Student: The target is a CopG family transcriptional regulator from Hyphomicrobiales.

Target sequence: MFVTGAFAAGLMAAPAAHAEGVKPPMTVIKSPWCGCCTAWVEIAETAGYTVKIVHREDFVPLKRQHGVPDDLAACHTVLVDQYVVEGHVPLEAVDRLLSERPEIRGIAVAGMPAGSPGMGDHGDAYDVVTFQPGTVEGSTVWMSVPAH

Starting binder sequence: DLRRRQENIYNKTMNAINRGDLKAAAYYYMPYLIEAVRFGRPGSPIYERAEELRREMLRRLEELKARQ

Predicted complex (target, then binder):
């Protein structure tokens, strides 16, 4: 009554090819004086990024040259592919940025919030926000990090 | 308030410089510089004080290196 066909079980999703991929390299522009920037770099390296550190005493004008609004300035500036990542941004937020590739200049964690990556384990809530070149106009929340 | 926070950070940075604790000095200097960028304006006192702290850290570093 019923015909049973065997068919090849060969349609497995490729094992997460992402596990074999190389993450884009990062260039981290920082003051020679910034120890917390070094802590962030170590976290990024542990997450699988290759990091080149560029020490510049004139890193503030370079932030502006790369389109970081002053309101969102932090202790270090990261260049990765076409994006700018400003400050102690969680690597999950960077991974999402590079996956979704929105039409923005970058994402930022303004200042140096306690509890952000490289700034200790505990702190108040903070946001990762988007930005367009040189302005906070049209900025949106990219990721909300609760107090912890 | 904002002005009080900035003055406290400045004082902590300078005190660390004066005692030769350049790790602590750098730790406080970076937040002060970022306050100047976010809330100050070019030519404002906070920008000038940030430059003063940078120069004092460099001076102190050279003094400590000369003793080795």
């Amino acid at each position: 009554m019923f015909v049973t066909g065997a068919f090849a079980a060969g349609l497995m999703a490729a094992p997460a090819a992402h596990a074999e991929g190389v993450k884009p390299p990062m260039t981290v522009i920082k003051s020679p004086w910034c120890g917390c920037c070094t802590a962030w770099v170590e976290i990024a390296e542990t997450a699988g990024y290759t990091v080149k550190i560029v020490h510049r005493e004139d890193f503030v004008p370079l932030k502006r040259q790369h389109g970081v609004p002053d309101d969102l300035a932090a202790c270090h500036t990261v260049l990765v592919d076409q994006y700018v990542v400003e400050g102690h941004v969680p690597l999950e937020a960077v991974d999402r940025l590079l996956s979704e590739r929105p039409e923005i200049r970058g994402i930022a964690v303004a200042g140096m919030p306690a509890g952000s990556p490289g700034m200790g384990d505990h702190g108040d809530a903070y946001d990762v926000v988007t930005f367009q070149p040189g302005t906070v106009e049209g900025s949106t929340v990219w990721m909300s990090v609760p107090a912890h | 308030d904002l002005r009080r926070r900035q003055e406290n950070i400045y004082n902590k940075t300078m005190n660390a410089i004066n005692r030769g604790d350049l790790k602590a000095a750098a730790y406080y200097y970076m937040p002060y510089l970022i306050e100047a960028v976010r809330f100050g304006r070019p030519g404002s006192p906070i920008y000038e004080r940030a430059e003063e702290l940078r120069r004092e850290m460099l001076r102190r570093l050279e003094e400590l290196k000369a003793r080795q």

All the structures and binding outcomes we discuss are computed predictions rather than measurements.

Does predicted binding survive Leu33→Phe in the binder intact?

Tutor: No, it weakens sharply. Leu33, in the binder's second helix, rests against the target's Phe59 and Val60, whereas the variant cannot be placed on the target with confidence. Both side chains are hydrophobic, so the likely trouble is shape: a rigid ring may not fit where a branched leucine does. The starting design remains our reference, the best so far.

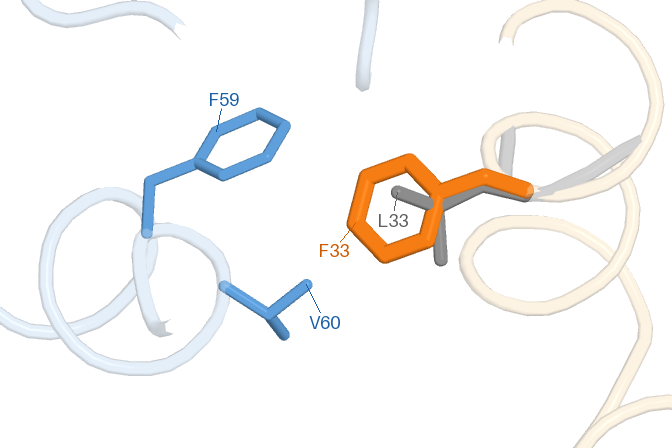
Binder Leu33→Phe beside target Phe59 and Val60, with the old side chain in gray, the new one in orange and target residues in blue. These views use one predicted model apiece and draw its polar contacts as dashes; a bond that most other predictions lack is treated as absent in the text.

Student: Is Val37→Met expected to hurt or help binding?

Tutor: It hurts badly. One helical turn further along, Val37 sits against the target's Val60, Asp70 and Ala73. With methionine, no dependable bound arrangement emerges. The space probably suits a short side chain, so valine stays.

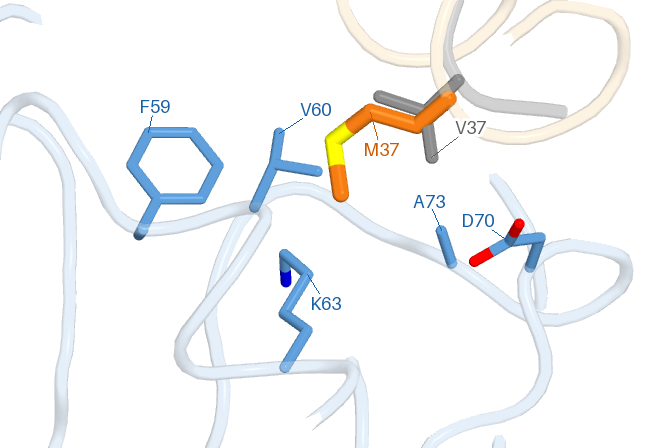
Binder Val37→Met among target Phe59, Val60, Lys63, Asp70 and Ala73.

Student: Which direction does the predicted affinity move with Met57→Leu?

Tutor: Downward, so we keep methionine. Position 57, in the binder's third helix, lies against the target's Trp33 with either residue, and the contacts alone don't explain the drop. A flexible, sulfur-bearing chain may simply settle better against the indole ring.

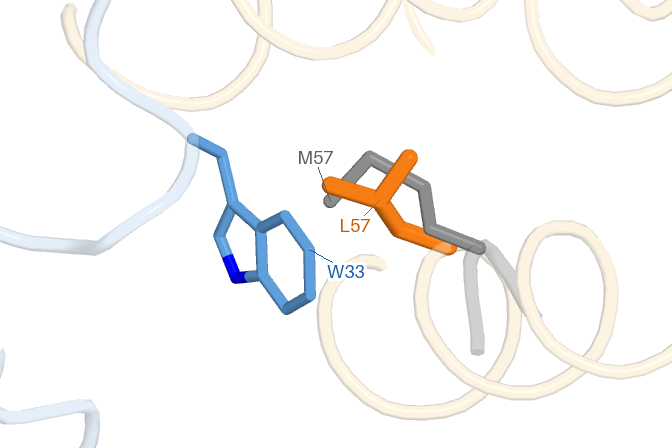
Binder Met57→Leu beside target Trp33.

Student: Is the Pro45→Glu variant predicted to hold onto the target as well as before?

Tutor: Yes, and even better. Neither residue at this position in the third helix makes a lasting contact with the target, so any explanation is indirect. Glutamate might favor the helix or usefully shift the binder's charge. This variant becomes the reference.

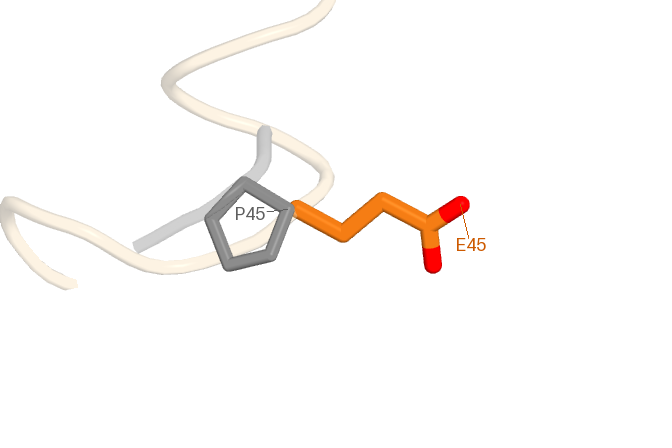
Binder Pro45→Glu, with no target residue close enough to draw.

Student: Does modelled binding come through Leu33→Arg intact?

Tutor: No, it weakens. Arginine trades leucine's contact with the target's Phe59 for a salt bridge to its Asp58. Elsewhere, binder Ile34 picks up Phe59, while binder Met30 loses target Trp33. An exposed ion pair apparently doesn't repay the disturbed hydrophobic packing. With the phenylalanine result, this suggests that both shape and nonpolar character matter here, and leucine stays.

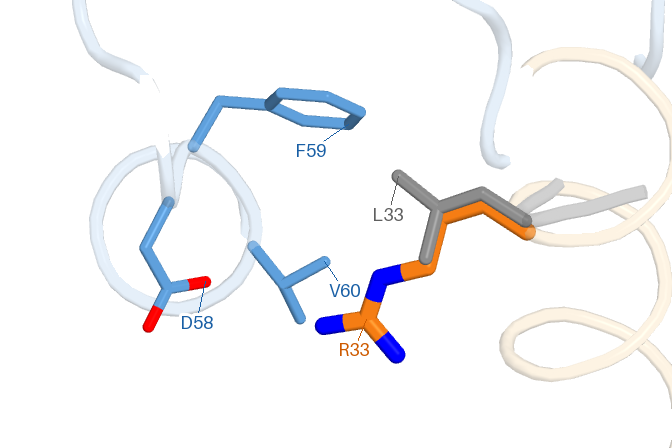
Binder Leu33→Arg near target Asp58, Phe59 and Val60.

Student: Do the predictions say Arg38→Glu hurts or helps?

Tutor: It hurts a great deal. Arg38, in the second helix, donates a hydrogen bond to the backbone of target Asp71 and lies against that residue and Ala110. The variant has no reliable placement. Glutamate cannot donate that bond and would bring negative charge near the target's Asp70 and Asp71, either of which could contribute. We keep arginine.

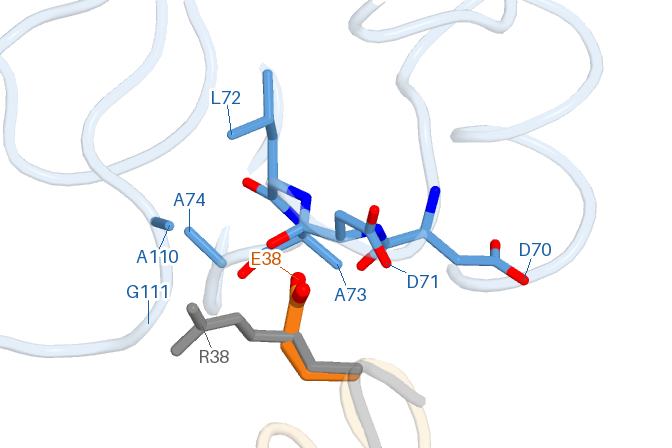
Binder Arg38→Glu, laid onto the reference pose, near target Asp70, Asp71 and Ala110.

Student: Which way does the computed affinity go with Pro31→Ala?

Tutor: Upward. Pro31, in the second helix, presses against the target's Met112, which alanine only grazes. Its neighbors gain, however: binder Tyr27 now meets target Met112 and Met119, and binder Ile34 also reaches Met112. Proline lacks the backbone NH that a helix uses for hydrogen bonding, so replacing it may let the helix settle more snugly. Ala31 joins Glu45 in the reference.

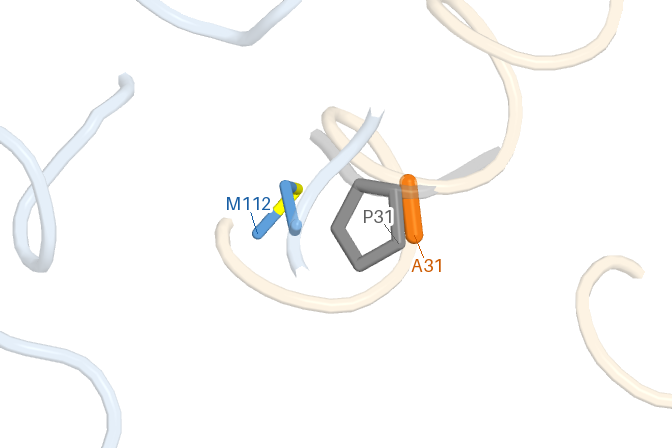
Binder Pro31→Ala beside target Met112.

Student: Would the Ile34→Met variant be expected to hold on as well as that reference?

Tutor: No, far less well. Ile34, in the same helix, nestles against the target's Ala74, Cys75 and Met112, and with methionine the complex becomes uncertain. This patch seems to suit a compact, branched side chain better than a longer, floppier one. Isoleucine stays.

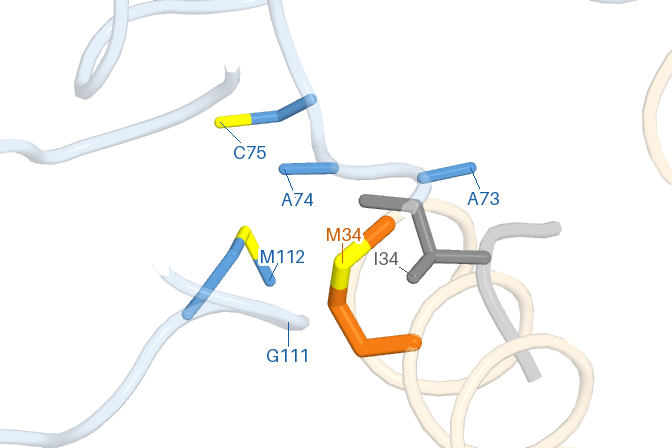
Binder Ile34→Met near target Ala74, Cys75, Gly111 and Met112.

Student: Does Ser44→Asp leave predicted binding intact?

Tutor: Yes, it is about the same. Position 44 is in a binder loop, and neither residue engages the target steadily. A hydrogen bond from binder Tyr47 to target Arg64 disappears at little apparent cost, suggesting that it is dispensable. With no clear gain, the reference keeps serine.

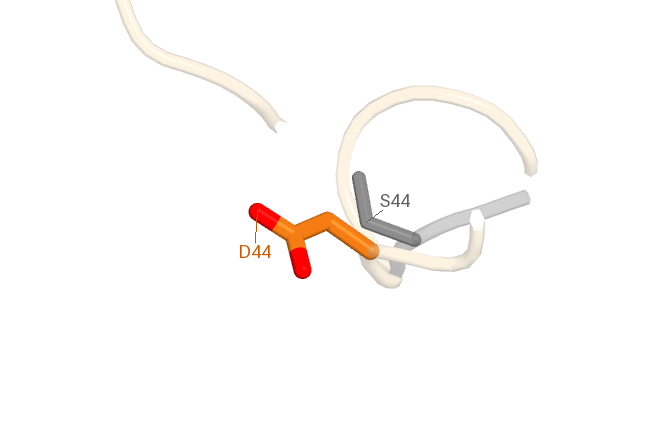
Binder Ser44→Asp, with no target residue near enough to show.

Student: Does Arg38→Leu hurt or help modelled binding?

Tutor: It hurts severely. In place of arginine's contact and backbone hydrogen bond with target Asp71, there is no trustworthy bound structure. Leucine is neutral, so charge repulsion cannot account for both substitutions here. More likely, arginine's own reach and positively charged, hydrogen-bonding tip are what count, and it remains.

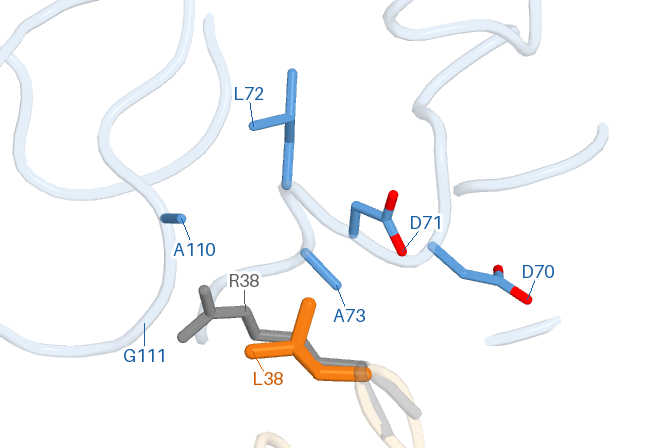
Binder Arg38→Leu, laid onto the reference pose, near target Asp70, Asp71 and Ala110.

Student: Where does the predicted affinity move with Leu58→Met?

Tutor: Nowhere much; it stays put. Leu58, in the third helix, leans on the target's Trp33, while methionine only brushes it. The salt bridge between binder Arg54 and target Glu57 also goes. Neither interaction seems decisive in this design, and the reference is unchanged.

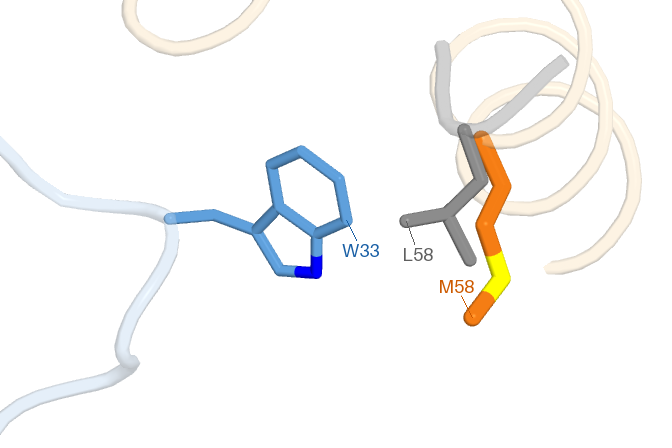
Binder Leu58→Met beside target Trp33.

Student: Is the Tyr29→Met/Arg38→His variant predicted to hold on as well as before?

Tutor: No, it holds on much less well, and its position on the target is unresolved. In the reference, Tyr29 of the second helix lies against target Trp33, and Arg38 bonds to the backbone of target Asp71. The variant gives up an aromatic contact and substitutes a shorter, mostly neutral histidine for arginine. The earlier results make position 38 a suspect, but the two effects cannot be separated. Neither substitution is kept.

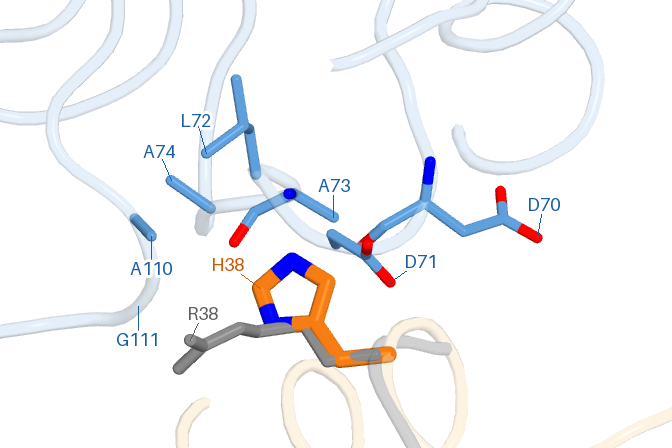
Binder Arg38→His from the double variant, laid onto the reference pose, near target Asp70, Asp71 and Ala110.

Student: Does computed binding survive Asn18→Arg/Ala36→Leu?

Tutor: Yes, and it improves greatly. Position 18, in the first helix, has no persistent target contact before or after. In the second helix, Ala36 had none either, and leucine just skims target Val60.

The larger changes are elsewhere. Binder Tyr29 now lies against target Glu57 and hydrogen-bonds to it, while binder Met30 gains target Met112 and leaves Phe59. Binder Arg38 loses its bond to the Asp71 backbone, and binder Tyr47 its bond to Arg64. The binder seems to reseat itself, perhaps through extra bulk at 36 or altered charge at 18, but neither can take the credit alone. Both enter the reference.

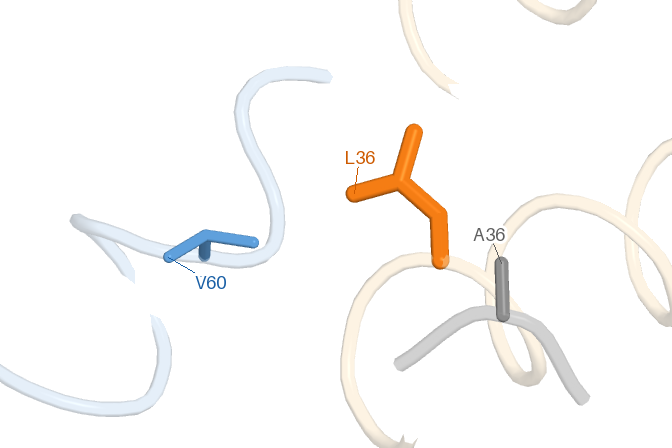
Binder Ala36→Leu from the double variant, beside target Val60.

Student: Should we expect Arg54→Lys/Leu58→His to hurt or help?

Tutor: It is predicted to hurt considerably. In the third helix, lysine lies against target Glu57 as arginine did, and histidine makes fuller contact with target Trp33 than leucine now does. Yet binder Tyr29 loses both its packing and its hydrogen bond with Glu57, and binder Met30 returns to target Phe59. The pair may undo the favorable seating, though we cannot tell which substitution is responsible. Both are dropped.

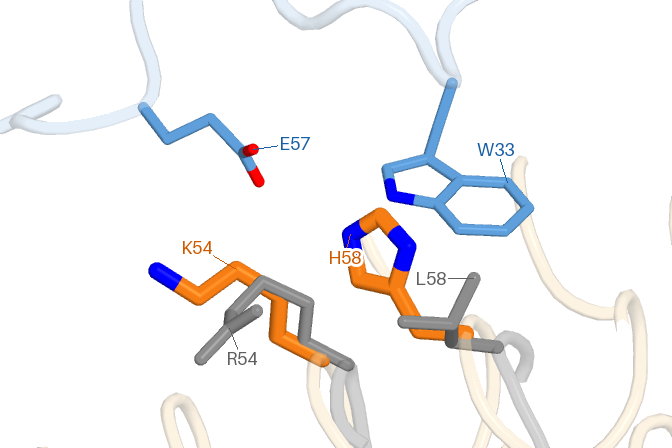
Binder Arg54→Lys/Leu58→His near target Trp33 and Glu57.

Student: In this newer reference, which direction does the predicted affinity take with Ile34→Met?

Tutor: Steeply downward. Isoleucine now touches the target's Gly111 as well as Ala74, Cys75 and Met112, and methionine again leaves no convincing complex. The same result in two backgrounds strengthens the inference that this patch selects for shape, so Ile34 stays.

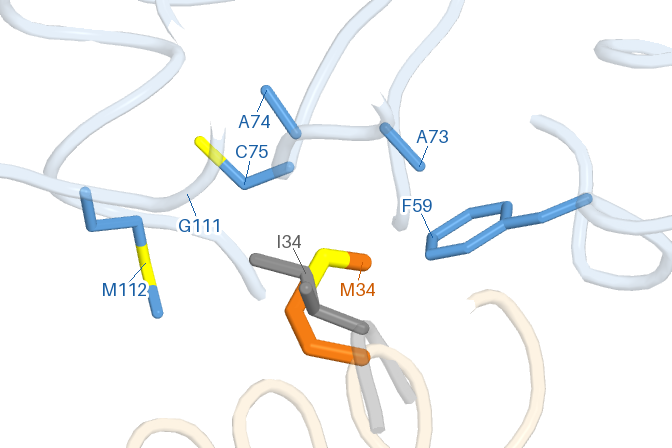
Binder Ile34→Met among target Phe59, Ala74, Cys75, Gly111 and Met112.

Student: Does the Tyr29→His/Arg54→Lys variant hold on as well in the prediction?

Tutor: No, far less well. Tyr29 rests on target Trp33 and Glu57 and hydrogen-bonds to the latter, whereas the shorter histidine keeps no regular contact. Lys54 forms a salt bridge with Glu57, where arginine only lay alongside it. Binder Met30 gains target Phe59 and loses Ser31.

Both variants carrying Lys54 lose the bond between position 29 and Glu57, which hints at its value. Lysine is never tried alone, though, so the blame stays unassigned. The reference stands.

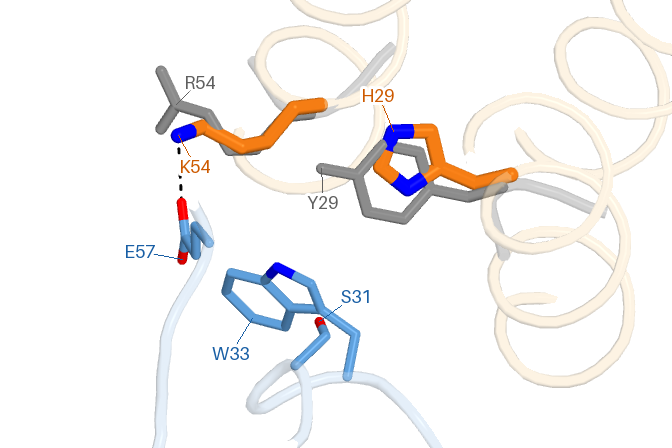
Binder Tyr29→His/Arg54→Lys near target Ser31, Trp33 and Glu57.

Student: Does predicted binding survive Arg38→Pro/Tyr47→Ile intact?

Tutor: No, it falls off sharply, leaving no credible placement. By now Arg38 only lightly touches the target's Asp70, Asp71 and Ala73, and Tyr47, in the third helix, only grazes its Val60. Such faint contacts hardly explain the loss. Proline may distort the second helix, arginine's charge may matter even without its hydrogen bond, or Tyr47 may support the fold. Neither substitution is carried forward.

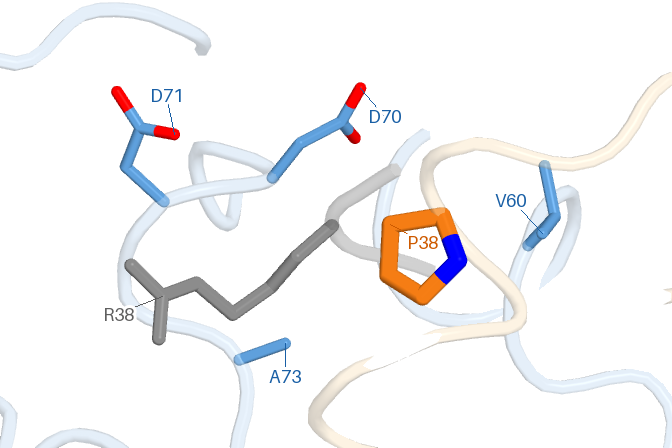
Binder Arg38→Pro from the double variant, laid onto the reference pose, near target Asp70, Asp71 and Ala73.

Student: Which design comes out best overall?

Tutor: The one carrying Asn18→Arg/Pro31→Ala/Ala36→Leu/Pro45→Glu. It is predicted to bind far better than the start, with a confidently modelled interface, although none of those four residues makes a substantial target contact.

Final binder sequence: DLRRRQENIYNKTMNAIRRGDLKAAAYYYMAYLIELVRFGRPGSEIYERAEELRREMLRRLEELKARQ

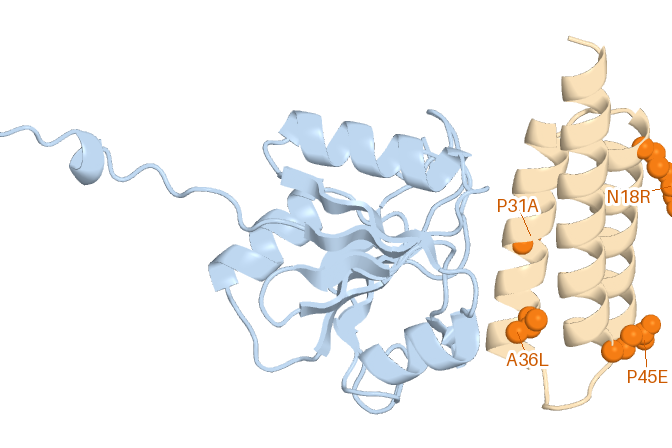
The final complex, with the target in pale blue, the binder in pale orange and side chains that differ from the start as orange spheres.

Student: So what does this target want from a binder?

Tutor: The predictions favor a closely fitted, largely hydrophobic face on the second helix. It carries branched Leu33 against target Phe59, compact Ile34 against Ala74, Cys75, Gly111 and Met112, and short Val37 among Phe59, Val60, Lys63, Asp70 and Ala73. Binder Met30, never varied, covers the target's Ser31, Cys34, Cys75 and Met112, and binder Tyr27 meets Met112 and Met119.

The target's Trp33 is surrounded by binder Ala26, Tyr29, Met57 and Leu61, with methionine preferred over leucine at 57. Its Glu57 is met by binder Arg54 and a hydrogen bond from Tyr29. The predictions also favor arginine at 38, near the target's aspartates, along with alanine at 31 and glutamate at 45 in place of prolines, and Arg18 and Leu36 as a pair.

They argue against longer or bulkier side chains at binder positions 33, 34 and 37, against replacing Arg38, and against giving up hydrophobic packing or Tyr29's contacts for a new salt bridge.